# A Nanobody at the Polar Edge of an ABM Domain

A surface of charged side chains and exposed backbone is already well served by water. A binder must replace the hydrogen bonds it displaces while covering what little nonpolar area is available. This is the problem posed by a site on an ABM domain-containing protein, where a polar loop lies beside a short helical stretch and neighbouring strands.

Target sequence: MLFRFVLWNLADSKTTIEELRRYLRDESVDQFEEVRGVRFKAWISDEVTERWGAVYLWESAEAARQELPSRARELIGKEPDVGEEFDVEATIEAHSRSRSSRAAGLPSSRSV

Starting nanobody sequence: EVQLVESGGGLVKPGGSLRLSCAASGFTLSNYLTAWFRQAPGKEREFVSKIKISGITGYADSVKGRFTISRDNAKNSLYLQMNSLRAEDTAVYYCARFSNNFGNGEPIWGQGTLVTVSS

Here is the predicted structure of the unmutated complex.
């Protein structure tokens, strides 16, 4: 399993964080849902410092090498300024404790 | 040595105007993302305005339409024109230069200049 992140510094770009946010809202996550072998993606930013990027959790290195739909690269007009990859040693998925009834589940209709 | 020196702070009545200046030395100001921040007593430092290398500007919602950031490349200086001042604008105002590097995000700060908006 592979972790990857990419970042752009937009300080010298005409593209803004607001434009990228509008694209993300309007073009939707659905385009990325067709990508195989991604377990998690987050789009990330710091508007004050003009930074935009994404983090990925890939099932495999093979999946990470596939050609991705990338509107951010097209809108910004350059490759990311930073791209880093790491082997993943472990992961967990945390559940909200306010949803403990799902996990702990009162045995309301448990059949015997 | 890299330095930012703010000036132009003072006492002003509500509805008044003030122009802040930030003189940069030891670097070319237009090669960096630069900004104004402010800190009111007992508050965290907050973003006010920025200007990109490209010249595109951005503003906090609380100051949009009242404040204007600009720079003069010949004087290597950053400015903040503050109009329609309000009591809540009272703060120490700081000039900042942001790193062009990713990862650390450590800005260079000036010493600050006090703006007091009071009757």

All structures and binding outcomes here are computational predictions, and none comes from an assay. Numbering runs sequentially along each chain, without an antibody scheme.

Initially, the binder's second complementarity-determining region, CDR2, meets the target loop L10 to T16 and reaches target E47 and E50. CDR1 and the framework lie against target V48 to E50, and CDR3 extends onto the strands. Each step mutates the running best and is compared with it.

## Contacts across the CDR loops

The variant with L33->N and F102->H is predicted to bind far less strongly than the starting design. Binder L33 in CDR1 originally rests against target T49 and E50, and F102 in CDR3 covers target L7, R51 and V82. The variant has no reliable placement. Lost nonpolar contact is a plausible cause, although the mutations cannot be judged separately.

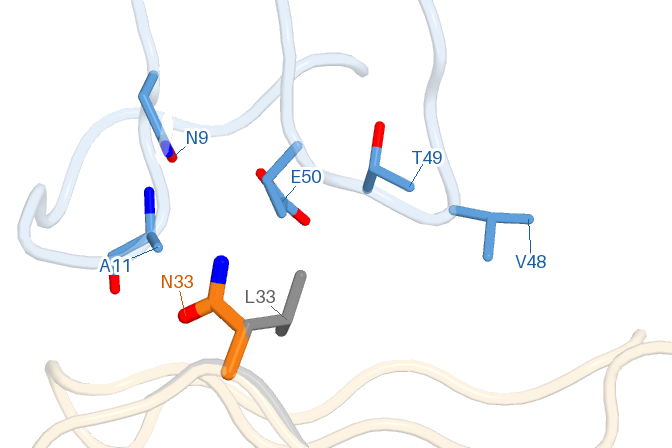
L33->N is overlaid on the earlier pose near target T49 and E50, with the old side chain gray, the new one orange and target residues blue. Each close-up shows one of several predicted models, with close polar atoms joined by dashes; the discussion ignores those that don't recur across predictions.

After I56->D and S99->G, the binder is expected to bind more loosely. Binder I56 in CDR2 lies against target K14 and T16, whereas S99 in CDR3 only grazes target N9 and R51. The new contacts are uncertain. Aspartate removes hydrophobic surface and glycine frees the backbone, so either could be responsible.

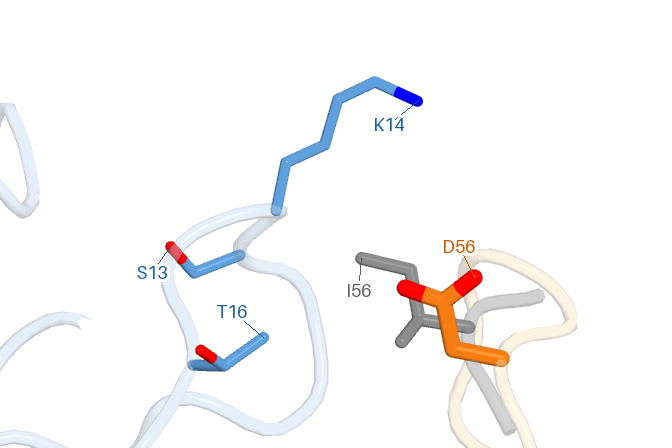
I56->D is shown with target S13, K14 and T16.

The binder bearing I56->M is predicted to stick to the target less well than the running best. Methionine remains hydrophobic, but its fit against target K14 and T16 cannot be established. A longer, more flexible chain may settle there less readily than branched isoleucine.

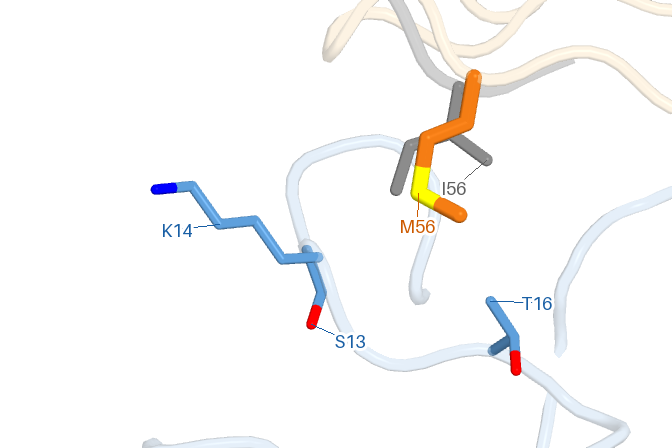
I56->M is shown with target S13, K14 and T16.

For I53->H with F98->T, the computed verdict is strongly detrimental. Binder I53 in CDR2 contacts target A11 and D12 and shares a backbone hydrogen bond with A11, while F98 in CDR3 leans on target T49. No dependable pose emerges. Histidine could in principle keep the backbone bond, which suggests altered side-chain packing at one or both positions.

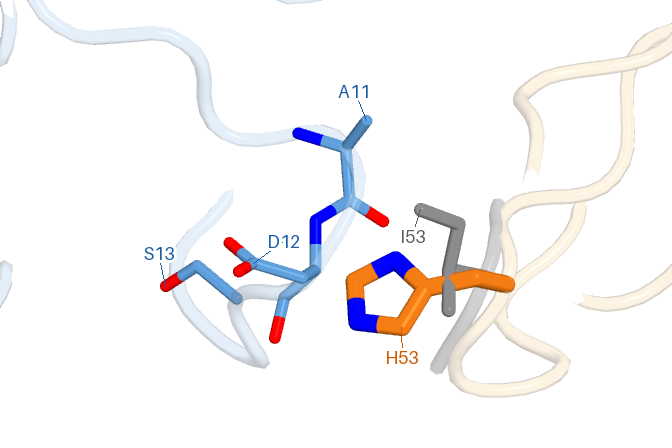
I53->H is overlaid on the earlier pose beside target A11, D12 and S13.

Relative to the running best, K50->R with F98->W weakens the predicted association. Binder K50 in CDR2 forms a salt bridge with target E50 and a hydrogen bond to the backbone of target E47. Arginine preserves the charge, and tryptophan keeps an aromatic ring at the position facing target T49. Their extra bulk may fit poorly, but the variant's geometry is unresolved.

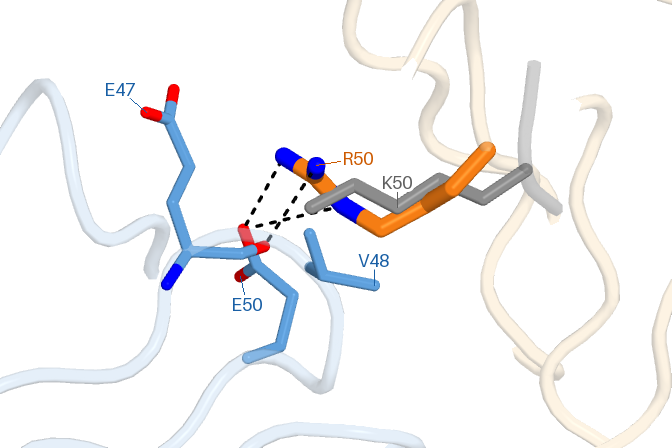
K50->R is shown with target E47, V48 and E50.

The binder is next changed by K50->D and S99->G. What follows is a large predicted impairment. Aspartate puts a negative charge where lysine paired with target E50, so repulsion is a reasonable inference. There is no trustworthy pose to confirm it, and the glycine may also contribute.

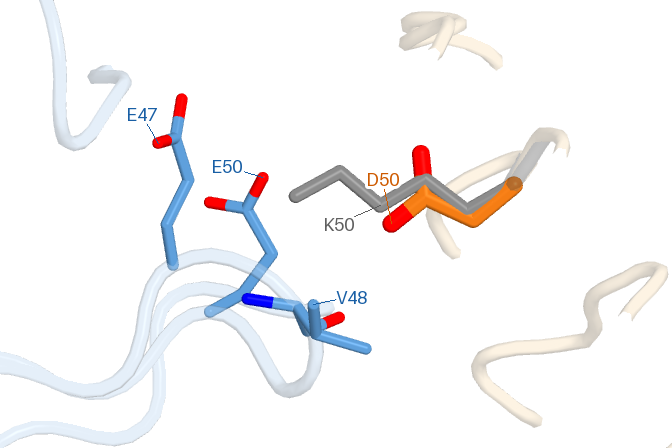
K50->D is overlaid on the earlier pose beside target E47, V48 and E50.

The variant with K52->F and F102->D is predicted to bind far less strongly. Binder K52 in CDR2 donates hydrogen bonds to the backbone of target L10, S13 and T15 and pairs with target E50. Phenylalanine can do neither, while aspartate seems ill suited to target L7 and V82. The variant cannot be placed with confidence, and each mutation's share is unknown.

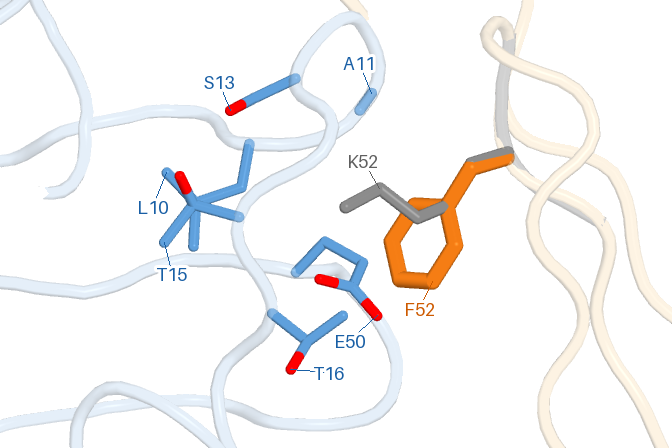
K52->F is overlaid on the earlier pose among target L10, S13, T15 and E50.

After K50->F and S99->Y, the binder is expected to bind much more loosely. Phenylalanine lacks the ammonium group that engages target E47 and E50, and tyrosine adds a large ring where serine only skims the target. Lost polar bonds and crowding are both possible, with no settled structure to distinguish them.

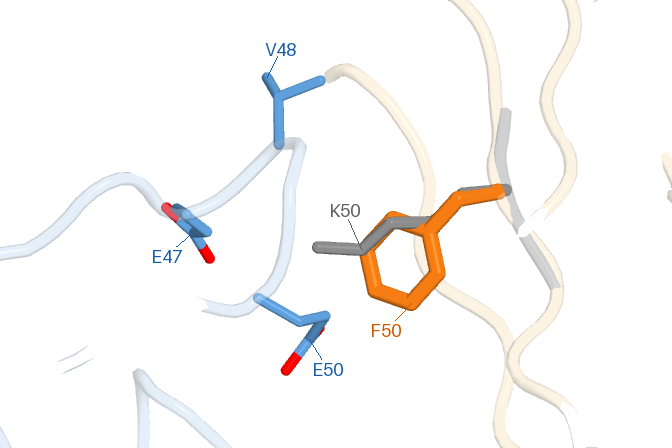
K50->F is overlaid on the earlier pose beside target E47, V48 and E50.

The binder bearing L33->F and N101->T is expected to stick far less well than the running best. A ring may be too large for leucine's place against target T49 and E50. Branched threonine could also disturb the backbone hydrogen bond from binder N101 in CDR3 to target R51. Neither idea can be checked without a reliable pose.

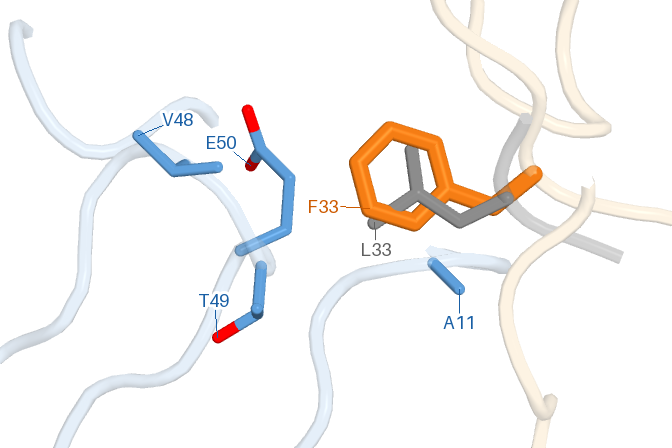
L33->F is shown with target A11, V48, T49 and E50.

## CDR3 at the strands and CDR2 at the target loop

For S99->G alone, the computed verdict is detrimental. The serine's marginal contact with target N9 and R51 does not explain this, and the variant's placement is uncertain. Serine may instead help CDR3 hold its shape. This mutation could therefore account for the earlier loss when it accompanied I56->D.

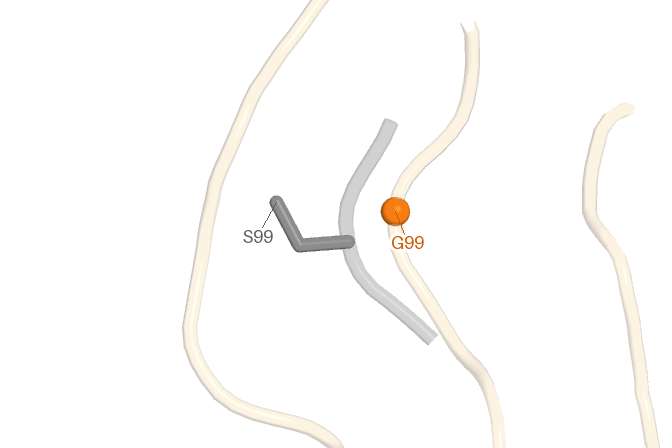
S99->G is shown with no target residue close enough to draw.

Relative to the running best, I53->K with F102->T leaves the predicted association about the same. Binder K53 keeps the backbone bond to target A11 and still touches D12. Binder T102 makes no persistent contact, and N101 loses its bond to target R51. Lysine near acidic D12 might offset these losses, or the phenylalanine may contribute little. The starting design remains the running best.

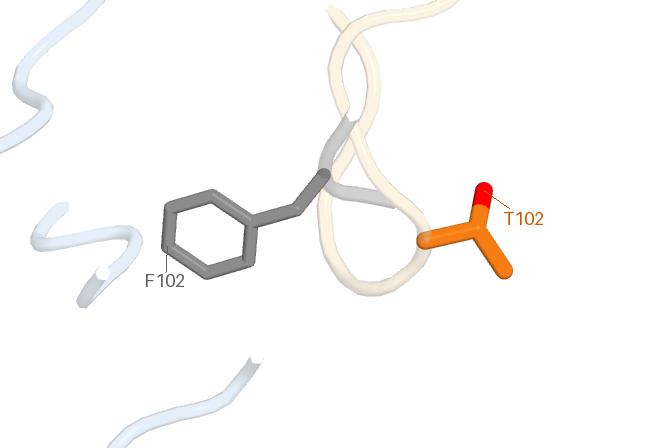
F102->T is shown with the old binder overlaid on the new pose and no target residue close enough to draw.

The binder is next changed by S54->T and G103->L. What follows is a predicted enhancement, and both mutations are carried forward. In CDR2, T54 exchanges serine's hydrogen bond to the target S13 backbone for packing along D12, S13 and K14. In CDR3, L103 reaches target V82, whereas glycine only brushed R51. Added packing at either position may outweigh the lost hydrogen bonds, which include that from binder N100 to target N9.

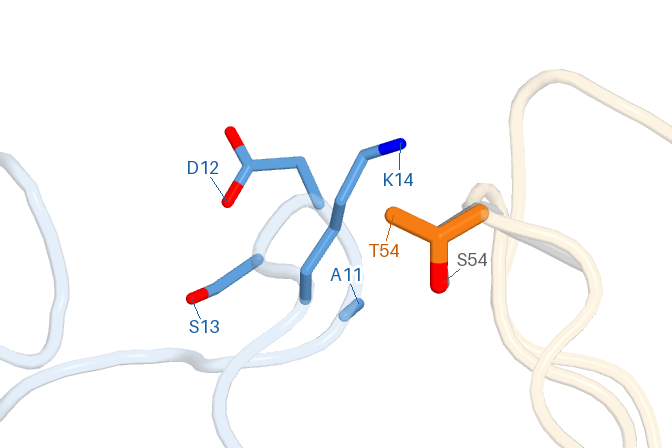
S54->T is shown with target A11, D12, S13 and K14.

The F102->L variant is predicted to bind more strongly, and becomes the running best. Leucine retains contact with target L7, R51 and V82, adds W8 and N9, and forms a backbone hydrogen bond to R51. Binder L103 also gains contact with target F5. The smaller aliphatic side chain appears to let CDR3 settle closer against the strands.

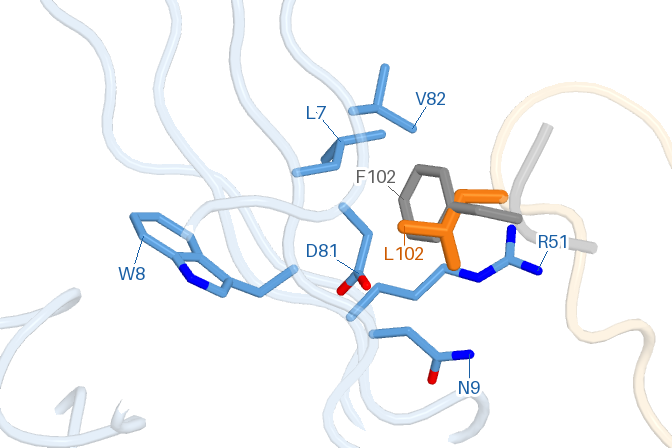
F102->L is shown with target L7, W8, N9, R51 and V82.

## The helical patch

After F98->T, the binder is expected to bind more loosely. Threonine still touches target T49, while binder L33 gains contact with target A11 and framework F37 regains its initial contact with target V48. These gains do not explain a loss. A small polar side chain may simply cover T49 less effectively than a phenyl ring.

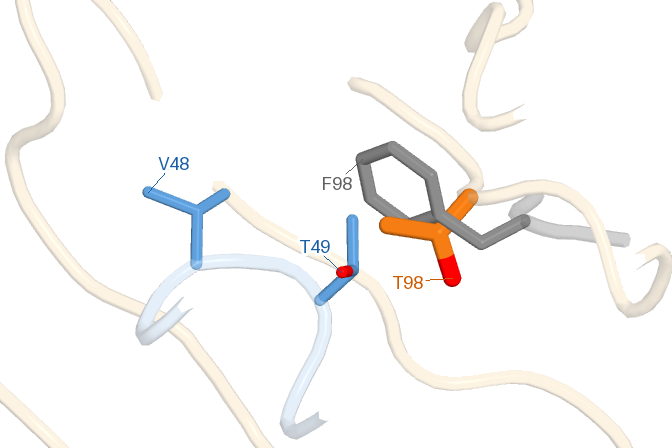
F98->T is shown with target V48 and T49.

The binder bearing F98->Y is predicted to stick less well than the running best. Tyrosine touches target V48 as well as T49, and binder F37 again meets V48, so broader contact is no guarantee of improvement. The added hydroxyl may shed water without finding a partner. Binder F98 is retained.

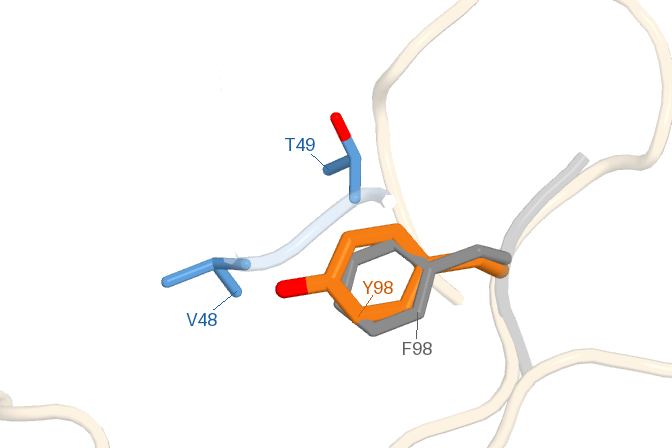
F98->Y is shown with target V48 and T49.

## Side chains along CDR2 and CDR3

Relative to the running best, I56->D with G105->N does not appreciably alter the modelled association. Binder I56 by now touches only target K14, and aspartate keeps that contact while adding a salt bridge. In CDR3, N105 grazes target R51 where glycine had no lasting contact. The ion pair may only repay the cost of removing water from its charges. Neither mutation is kept.

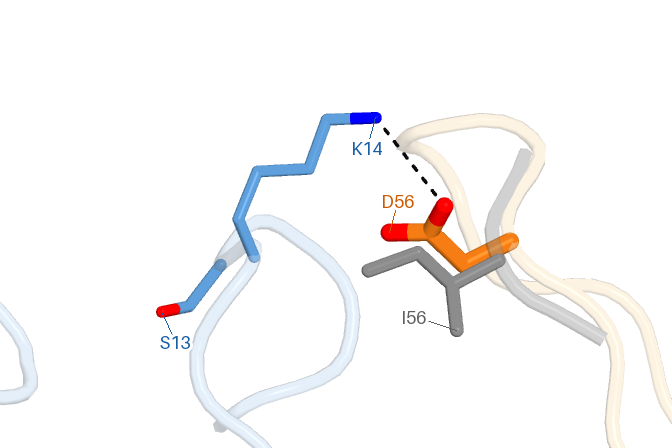
I56->D is shown with target S13 and K14.

The binder is next changed by T54->V and L102->V. What follows is enhanced predicted binding, and both are kept. Binder V54 lies against target D12 and S13, as threonine does by this stage, suggesting that the hydroxyl is dispensable. Binder V102 trades contact with target W8 for D81 and keeps its other contacts, while N100 recovers its backbone bond to target N9. Compact, branched side chains seem to fit, but neither can be credited alone.

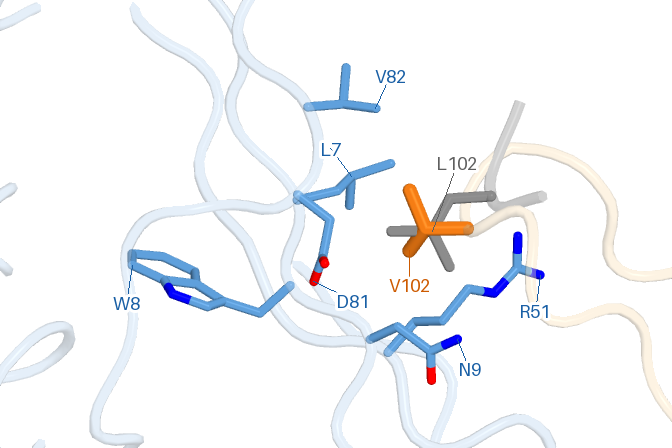
L102->V is shown with target L7, W8, N9, R51, D81 and V82.

For K50->T, the computed verdict is detrimental, and lysine stays. Threonine scarcely reaches target E50, losing both the salt bridge and the hydrogen bond to the target E47 backbone. Together with the earlier substitutions here, this isolated mutation suggests that the site suits lysine's combination of charge, reach and slender shape.

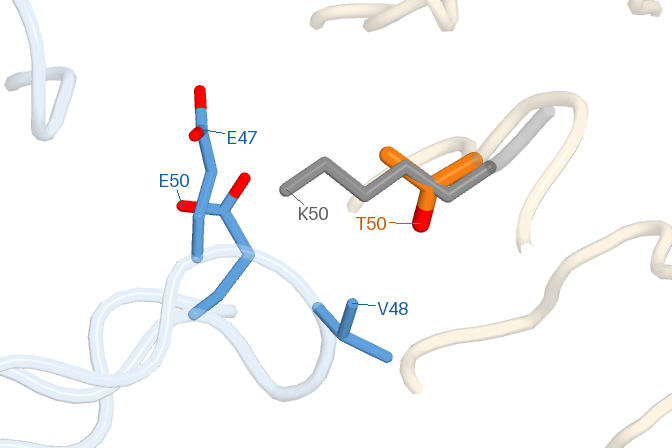
K50->T is shown with target E47, V48 and E50.

## The interface as a whole

The best design overall differs from the start by S54->V, F102->V and G103->L. It is predicted to bind far more strongly, with a confidently modelled interface.

Final nanobody sequence: EVQLVESGGGLVKPGGSLRLSCAASGFTLSNYLTAWFRQAPGKEREFVSKIKIVGITGYADSVKGRFTISRDNAKNSLYLQMNSLRAEDTAVYYCARFSNNVLNGEPIWGQGTLVTVSS

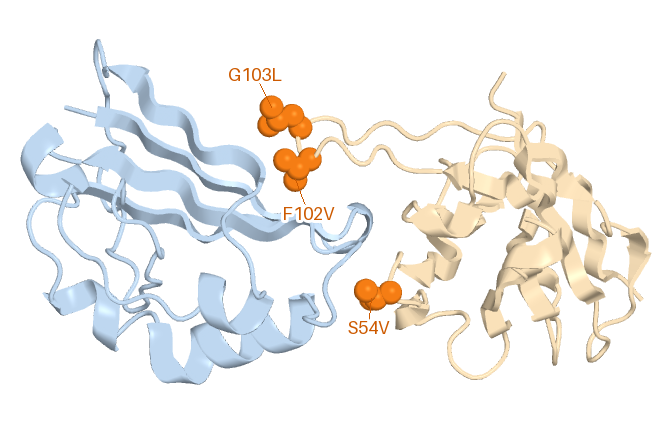
The final complex is shown with the target pale blue, the binder pale orange and the side chains that differ from the start as orange spheres.

The predictions favor a binder with a charged centre and closely fitted nonpolar surroundings. Lysines at binder positions 50 and 52 pair with target E50 and bond to exposed backbone, although only position 50 is tested alone. Binder L33, F37, F47 and F98 cover target V48 to E50, with phenylalanine preferred at 98 over threonine or tyrosine. Along the target loop, binder position 53 supplies a backbone hydrogen bond, while V54 and I56 supply branched packing surfaces. Aspartate also appears tolerable at 56 in the later background.

At the target strands, the predictions favor a compact aliphatic residue at binder position 102 that allows backbone bonding to target R51, beside a leucine at 103 covering target F5 and V82. They disfavor replacing the central lysines, putting glycine at 99 or methionine at 56, and, on the evidence of paired mutations only, making position 33 polar or aromatic. Added bulk or contact seems useful on this surface only where both shape and polarity fit.